A Designed Minibinder on the Sheet Edge of a Restriction Enzyme Domain

The target is the N-terminal domain of a type I restriction enzyme R protein from Flavobacteriales: MIKLNFPDFKFNIKNKDNKPHIFDILRKKLILLTPEEWVRQHVINFLISSNIPKNHIAVEKKIIINKMTKRFDLVVHNRNGNILLLVECKAPNVKIDQKVFDQTSIYNQHLKSKYLMITNGLNHFYFKVDDKAKTYNFVKNFPLK
The binder is a 75-residue minibinder, which starts as: MSGWRFIYGDQEVTVSEFFARAYAEELEQAARTYRALVASGDDSEEAREQKRRLLELMRYARRNYDEVRRELRRE

Predicted complex (target, then binder):
Amino acid sequence: MIKLNFPDFKFNIKNKDNKPHIFDILRKKLILLTPEEWVRQHVINFLISSNIPKNHIAVEKKIIINKMTKRFDLVVHNRNGNILLLVECKAPNVKIDQKVFDQTSIYNQHLKSKYLMITNGLNHFYFKVDDKAKTYNFVKNFPLK
Amino acid sequence: MSGWRFIYGDQEVTVSEFFARAYAEELEQAARTYRALVASGDDSEEAREQKRRLLELMRYARRNYDEVRRELRRE
Repeated sequence: MIKLNFPDFKFNIKNKDNKPHIFDILRKKLILLTPEEWVRQHVINFLISSNIPKNHIAVEKKIIINKMTKRFDLVVHNRNGNILLLVECKAPNVKIDQKVFDQTSIYNQHLKSKYLMITNGLNHFYFKVDDKAKTYNFVKNFPLK
Repeated sequence: MSGWRFIYGDQEVTVSEFFARAYAEELEQAARTYRALVASGDDSEEAREQKRRLLELMRYARRNYDEVRRELRRE
């Protein structure tokens, strides 16, 4: 797998049926290792290394928006259950641009997350969402500490 | 993004302008880290690997910046 712009983490990778699988420490099972999953597993380990409790991180959770079921990559909750951070993971070969942002922002407008992170593992973009002012404010560094 | 505005450094920008500035910032940040690592004099294997990685990230960020800038000129 390609080296990403994250700290080096130790992963448990095993071949199953001639395809690489990666152990997911939140879901406690082996997952097919795709380029996008490689990015997602790095984000999971990064969040944990940033002192975010495992039980505040939801992975690939289904929600209903306008009577349609949608699935998000990662969500970080605060103690009250409100969504603190919404993360969208893309494979490394996907350029993060206006099209990717527009897709992600539709979900966030319904979820009312305080922060948004969009990453393909090589570039990481952070935004503070002000729902009252209807603004996305660029944040240079990871906003949770 | 009907009705939503993008703020970069206290300025309102378009989404395309935002990404152009954001890729430039990623490039600049990687370059700062690279220069600091060179100035530190650390010649360990870990430092050499990090230098090589930073150069790759700078090339990647520059390519994306150039592509977004080209798209802005077409708009």

The complexes described here, and the verdicts on how well each one binds, come from computation; none has been measured at the bench.

The site on the target combines a strand edge, a helix and nearby loops. Target residues Lys134 to Phe138 form the exposed strand, with Phe125 and Phe127 on a neighboring strand and Phe101 on the helix. Around these apolar side chains lie polar and charged ones: Lys95 and Asp97 in a loop, Gln98 on the helix, and Asn120 and Asn123 nearby. In the starting model, binder residues Arg5 to Ile7 pair with the target strand through backbone hydrogen bonds. The binder's first helix lays Phe18, Phe19 and Tyr23 over the phenylalanines, and its second helix brings Tyr60, Glu67 and Glu71 to the asparagines and Lys95. This is the first working design.

The first mutant has phenylalanine in place of Leu57, on the second helix. After this edit, the binder is predicted to show a gain in affinity over the working design. Leu57 rests on the target's Asn5; Phe57 instead lies lightly against Leu122 and Asn123. The larger aromatic side chain may suit this edge of the site better, though the new contact is slight and a salt bridge from Glu49 to the target's Lys3 disappears. Phe57 is carried forward.

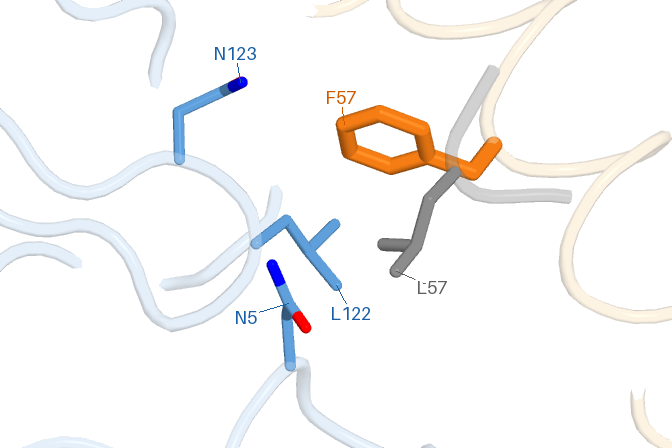
Phenylalanine (orange) in place of Leu57 (gray) on the binder, with target residues Asn5, Leu122 and Asn123 in blue. Throughout, dashed lines are the polar contacts of just the one model drawn; a bond that most other predictions lack is treated as absent in the text.

The next mutant has glutamine in place of Ala22 and phenylalanine in place of Tyr23, neighbors on the first helix. The predicted effect on binding is strongly unfavorable. Tyr23 hydrogen-bonds to the backbone of the target's Ile96 and packs on Asn123 and Phe125; Phe23 keeps only Asn123. Gln22 still touches Phe125, as Ala22 does. Phenylalanine has no hydroxyl to make the lost hydrogen bond, which probably contributes, but the two edits are not separated. The working design stays as it was.

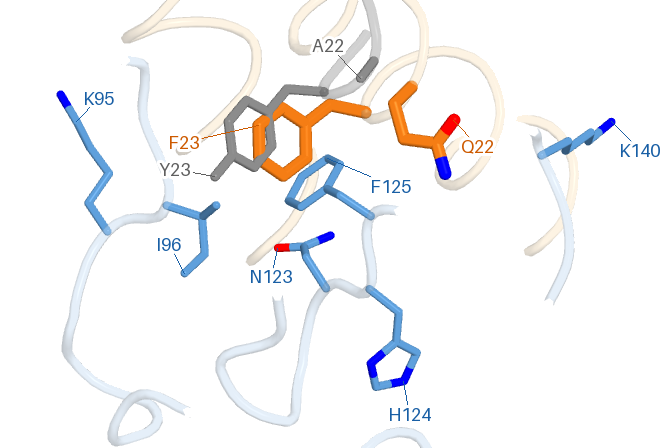
Glutamine in place of Ala22 and phenylalanine in place of Tyr23, near target residues Ile96, Asn123 and Phe125.

The same two positions change again, with leucine in place of Ala22 and serine in place of Tyr23. Together these edits seem to diminish affinity, by a wide margin in the prediction. Neither new side chain is placed reliably against the target, so the contacts of Tyr23 with Ile96, Asn123 and Phe125 have no dependable replacement. Serine keeps a hydroxyl but is much smaller than tyrosine and lacks its ring, a likely handicap here. Leu22 may also share the blame. Neither edit is kept.

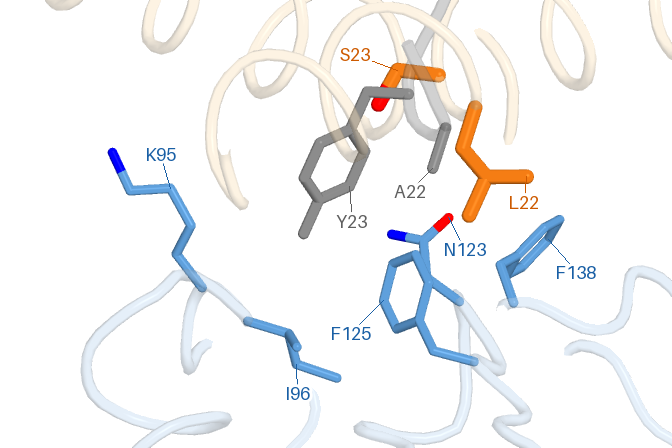
Leucine in place of Ala22 and serine in place of Tyr23, near target residues Ile96, Asn123 and Phe125.

Another mutant has leucine in place of Phe6, on the binder's strand, and tyrosine in place of Asn64, on the second helix. With both applied, binding to the target is presumably maintained, at about the level of the working design. Phe6 packs on the target's Phe101 and Tyr136; Leu6 holds both and adds Phe127. Tyr64 stays against Lys95, just as Asn64 does. Leucine is apolar like phenylalanine, which may be why this greasy patch accepts it. The pair is not carried forward.

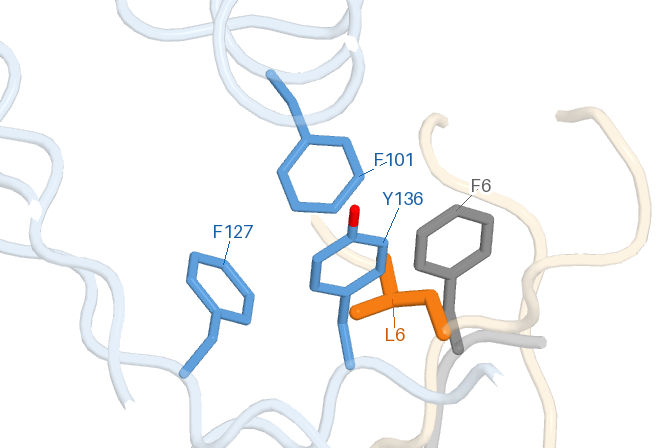
Leucine in place of Phe6, beside target residues Phe101, Phe127 and Tyr136.

Next come phenylalanine in place of Met1 and glutamine in place of Phe19. Introducing the two edits into the binder decreases its predicted affinity for the target severely. Phe19, on the first helix, packs across Ile96, Asp97, Gln98, Phe101 and Phe125. Gln19 keeps Phe125 and hydrogen-bonds to the backbone of Ile96, but leaves Phe101. Phe1 gives up Ser105 and Tyr136 for Ile106, while keeping Gln109. Losing an aromatic side chain from Phe101 is a plausible cost, although Phe1 may contribute too. Both edits are dropped.

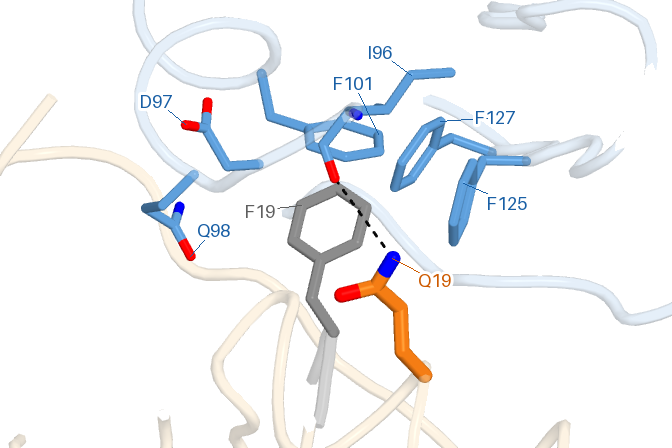
Glutamine in place of Phe19, near target residues Ile96, Asp97, Phe101 and Phe125.

The following mutant has phenylalanine in place of Trp4, in the loop before the binder's strand. After this edit, the binder is predicted to show a loss in affinity relative to the working design. Trp4 spans Val129, Asp131, Lys134, Thr135 and Tyr136 on the target; Phe4 reaches only the last three. The smaller ring probably covers too little of this surface. Trp4 remains.

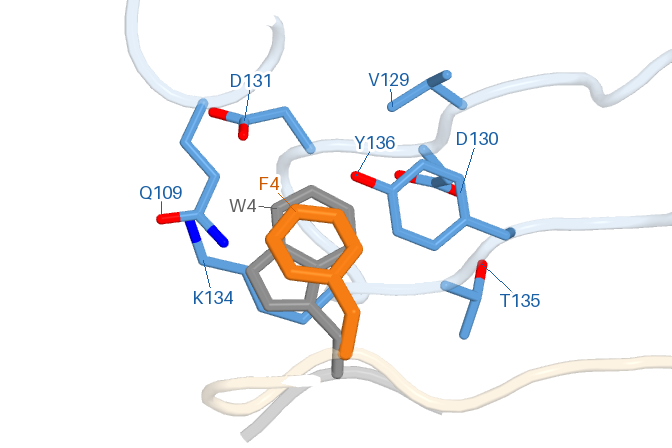
Phenylalanine in place of Trp4, near target residues Val129, Asp131, Lys134, Thr135 and Tyr136.

Position 22 returns, now with arginine in place of Ala22 and nothing else altered. The predicted effect of this edit on binding is null, or nearly so. Ala22 touches the target's Phe125; Arg22 covers Phe125 and Phe138. Arginine's long side chain can lie along aromatic rings, but the added contact brings no clear predicted benefit. The working design still has Ala22.

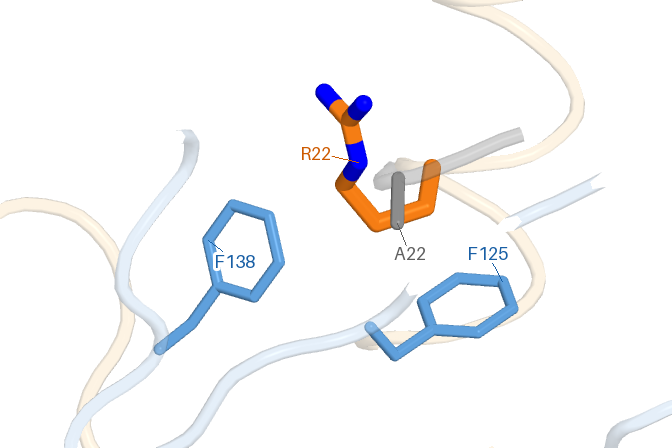
Arginine in place of Ala22, beside target residues Phe125 and Phe138.

In another mutant, tyrosine stands in place of Glu71, near the end of the second helix. The edit seems to diminish affinity, according to the prediction. Glu71 forms a salt bridge with the target's Lys95, though it also sits near the like-charged Asp97. Tyr71 settles on no lasting contact. Losing the negative charge that attracts Lys95 is a likely reason. Glu71 stays.

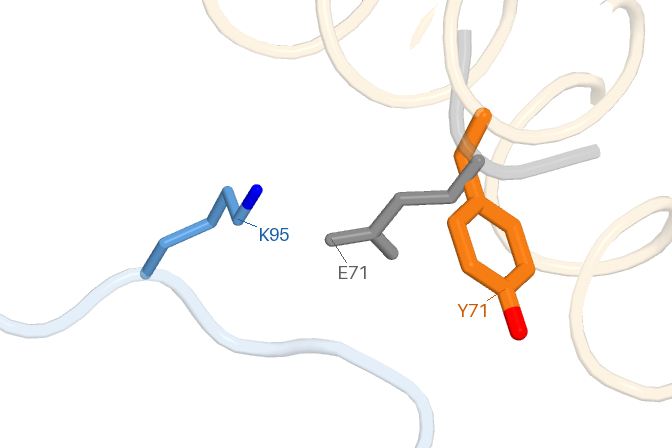
Tyrosine in place of Glu71, near target residue Lys95.

Valine in place of Ile7 and lysine in place of Glu71 are tried together. With both applied, binding to the target is presumably reduced. Val7 keeps every contact of Ile7: the backbone hydrogen bonds with Tyr136 and Phe138, and the packing on Thr135 and Asn137. Lys71 reverses the charge, pairing with Asp97 but facing Lys95 with like charge. As with Tyr71, the attraction to Lys95 is gone, which may explain the loss, though a part for Val7 cannot be excluded. Neither edit is retained.

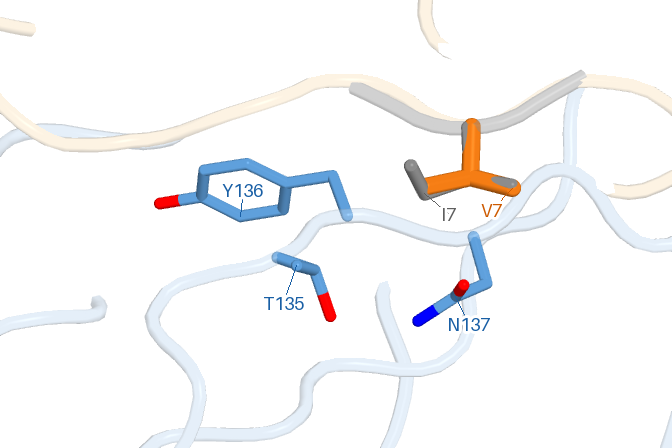
Valine in place of Ile7, beside target residues Thr135, Tyr136 and Asn137.

Two neighbors on the binder's strand change next, with glutamate in place of Arg5 and serine in place of Phe6. Introducing them decreases the binder's predicted affinity for the target. Glu5 preserves the backbone hydrogen bonds with Lys134 and Tyr136 but loses the packing of Arg5 on Thr135. Ser6 exchanges Phe101 and Tyr136 for Phe138. A small polar side chain is a poor match for the apolar patch that Phe6 covers, so Ser6 may well matter, but the edits are not separated. The working design is unchanged.

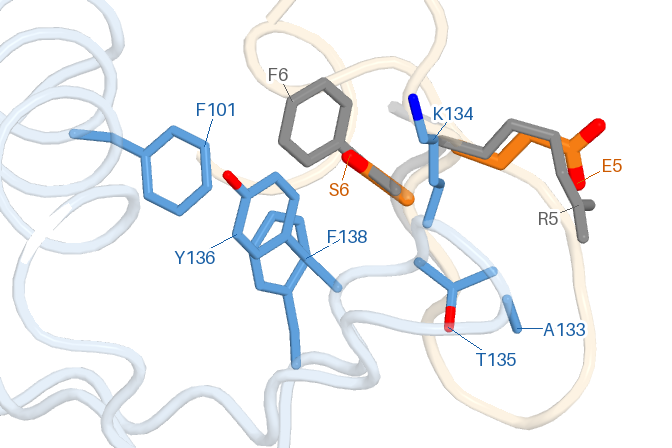
Glutamate in place of Arg5 and serine in place of Phe6, near target residues Phe101, Thr135, Tyr136 and Phe138.

The next mutant has isoleucine in place of Phe19. After this edit, the binder is predicted to show a loss in affinity relative to the working design. Ile19 still packs on Asp97 and Phe125 but leaves Ile96, Gln98 and Phe101, and the hydrogen bond from Tyr23 to the backbone of Ile96 vanishes. Isoleucine is apolar, so greasiness alone seems insufficient; like Gln19, it lacks a ring and loses Phe101. Phe19 stays.

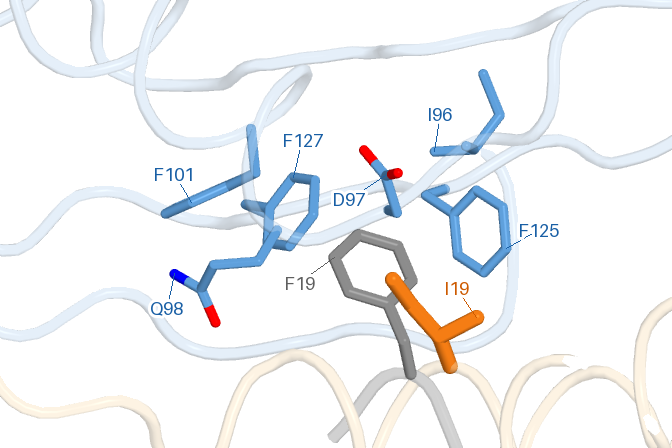
Isoleucine in place of Phe19, near target residues Ile96, Asp97, Phe101 and Phe125.

Arginine in place of Ala22 now appears with asparagine in place of Ala61, on the second helix. The predicted effect of the pair on binding is favorable. Arg22 again covers Phe125 and Phe138. Ala61 has no steady contact with the target, whereas Asn61 hydrogen-bonds to Asn123. Since Arg22 alone leaves the prediction about level, the gain points to Asn61, at least when Arg22 is present; a polar side chain facing a polar one is a sensible match. Both edits join Phe57 in the working design.

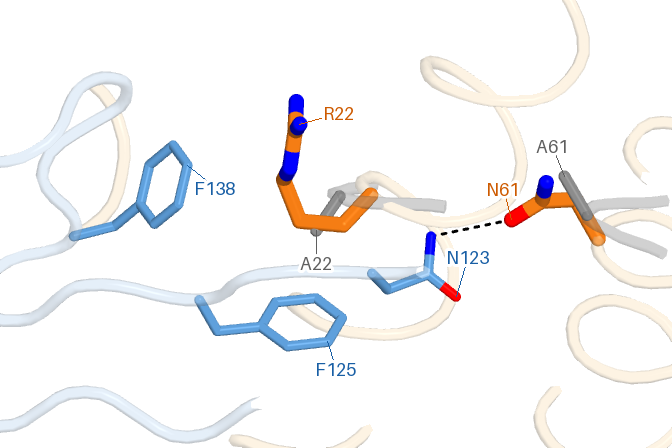
Arginine in place of Ala22 and asparagine in place of Ala61, near target residues Asn123, Phe125 and Phe138.

A further mutant has alanine in place of Tyr8 and valine in place of Phe18. Together the edits seem to diminish affinity in the prediction. Ala8 still touches the target's Phe138, as Tyr8 does. Val18 also keeps Phe138 but gives up Phe125 and Phe127. The smaller side chains probably cover the aromatic surface less well, and the loss cannot be assigned to one of them. Tyr8 and Phe18 remain.

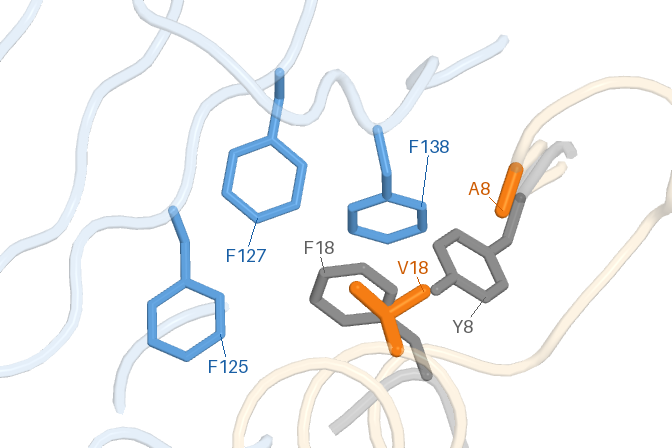
Alanine in place of Tyr8 and valine in place of Phe18, beside target residues Phe125, Phe127 and Phe138.

Leucine in place of Phe6 returns, this time alone. With this edit applied, binding to the target is presumably enhanced. Phe6 in the current working design already packs on Phe101, Phe127 and Tyr136, and Leu6 packs on the same three. The contacts therefore show that leucine fits, but not why it is predicted to be better. Leu6 is carried forward.

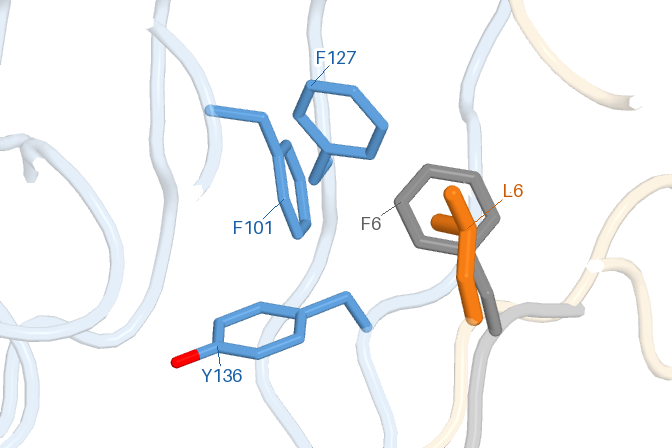
Leucine in place of Phe6, beside target residues Phe101, Phe127 and Tyr136.

Tyrosine in place of Asn64 is also tested alone. Introducing it decreases the binder's predicted affinity for the target. Tyr64 keeps the contact with Lys95 and adds a hydrogen bond to the backbone of Val94, while Tyr60 loses its hydrogen bond to Asn123. The local gain makes the result hard to explain from contacts. It does suggest that Tyr64 could have masked a benefit from Leu6 when the two came together. Asn64 stays.

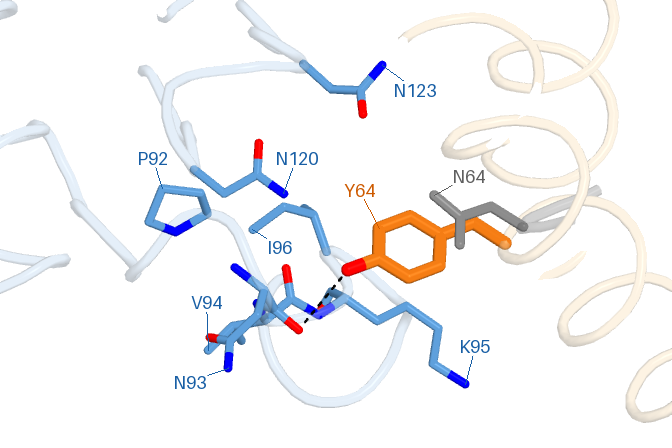
Tyrosine in place of Asn64, near target residues Val94, Lys95 and Asn123.

Two edits on the first helix follow: asparagine in place of Ser16 and phenylalanine in place of Glu26. After them, the binder is predicted to show a gain in affinity over the working design. Asn16 keeps the hydrogen bond that Ser16 makes to the target's Gln98. Glu26 only grazes Asn123, whereas Phe26 packs on Asn123 and Phe125. Added aromatic contact with Phe125 is a plausible source of the gain, but Asn16 is not tested apart from it. Both edits are carried forward.

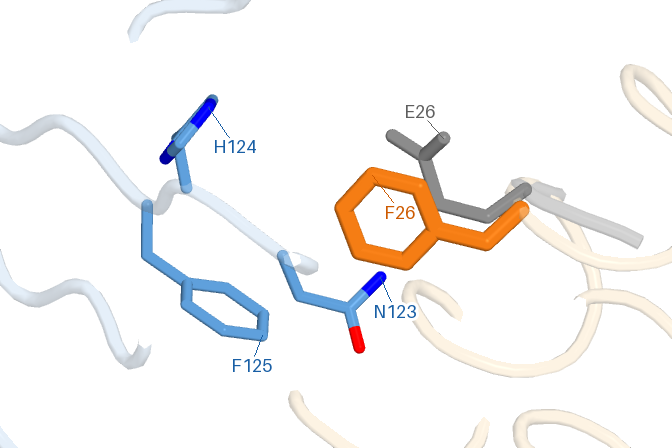
Phenylalanine in place of Glu26, near target residues Asn123 and Phe125.

The next mutant has tyrosine in place of Arg5 and asparagine in place of Arg22. The predicted effect on binding is strongly unfavorable. Tyr5 keeps the backbone hydrogen bonds with Lys134 and Tyr136 but, like Glu5, loses the packing on Thr135. Asn22 still touches Phe125 and Phe138. That one lost contact may matter, yet it hardly accounts for so large a drop, and the edits are not separated. Both arginines stay.

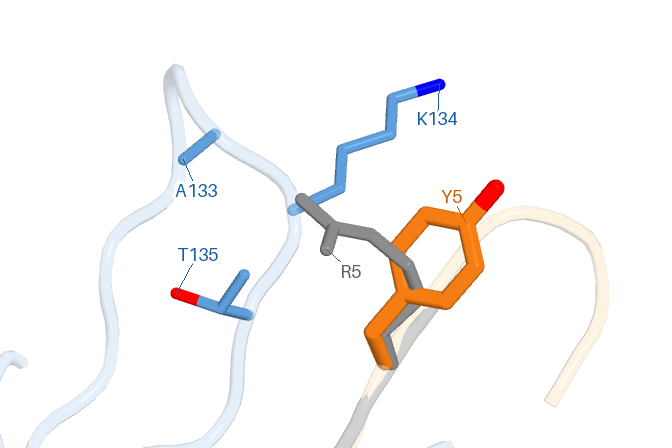
Tyrosine in place of Arg5, near target residues Lys134 and Thr135.

The best design overall is therefore the one carrying Leu6, Asn16, Arg22, Phe26, Phe57 and Asn61, and it is predicted to bind far better than the start: MSGWRLIYGDQEVTVNEFFARRYAEFLEQAARTYRALVASGDDSEEAREQKRRLLEFMRYNRRNYDEVRRELRRE

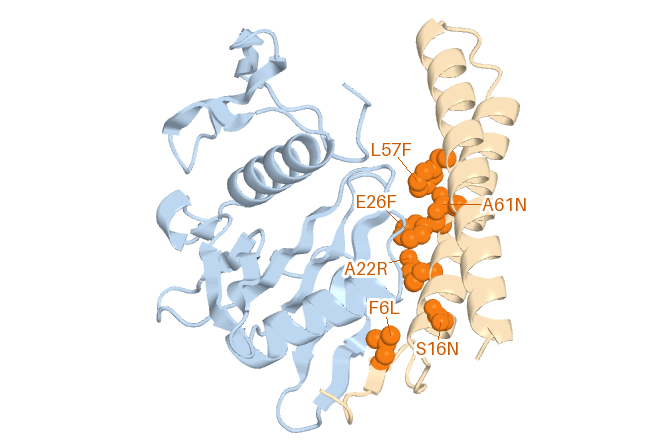
The whole complex, with the target in pale blue, the binder in pale orange, and the side chains that differ from the start as orange spheres.

For this target, the predictions favor a binder strand that pairs with Lys134 to Phe138, led by a tryptophan at position 4 broad enough to reach Val129 and Asp131. Position 6 wants an apolar side chain against Phe101, Phe127 and Tyr136: leucine is preferred to phenylalanine, and serine fares poorly in company with Glu5. Arg5 is best kept, although both of its replacements came with other edits.

On the first helix, position 19 needs phenylalanine; neither glutamine nor isoleucine holds Phe101. Tyr23, with its ring and its hydrogen bond to Ile96, looks important, but it was never changed alone. Phe18 and Tyr8 are also best kept, with the same reservation. Arg22 is tolerated, and Phe26 is a promising addition over Phe125, its share still unseparated from that of Asn16.

On the second helix, the predictions favor phenylalanine at 57, asparagine at 61 facing Asn123, and a negative charge at 71 for Lys95. Asn64 is better left alone. The things to avoid are shrinking the large side chains over the aromatic patch, and removing or reversing the charge that meets Lys95.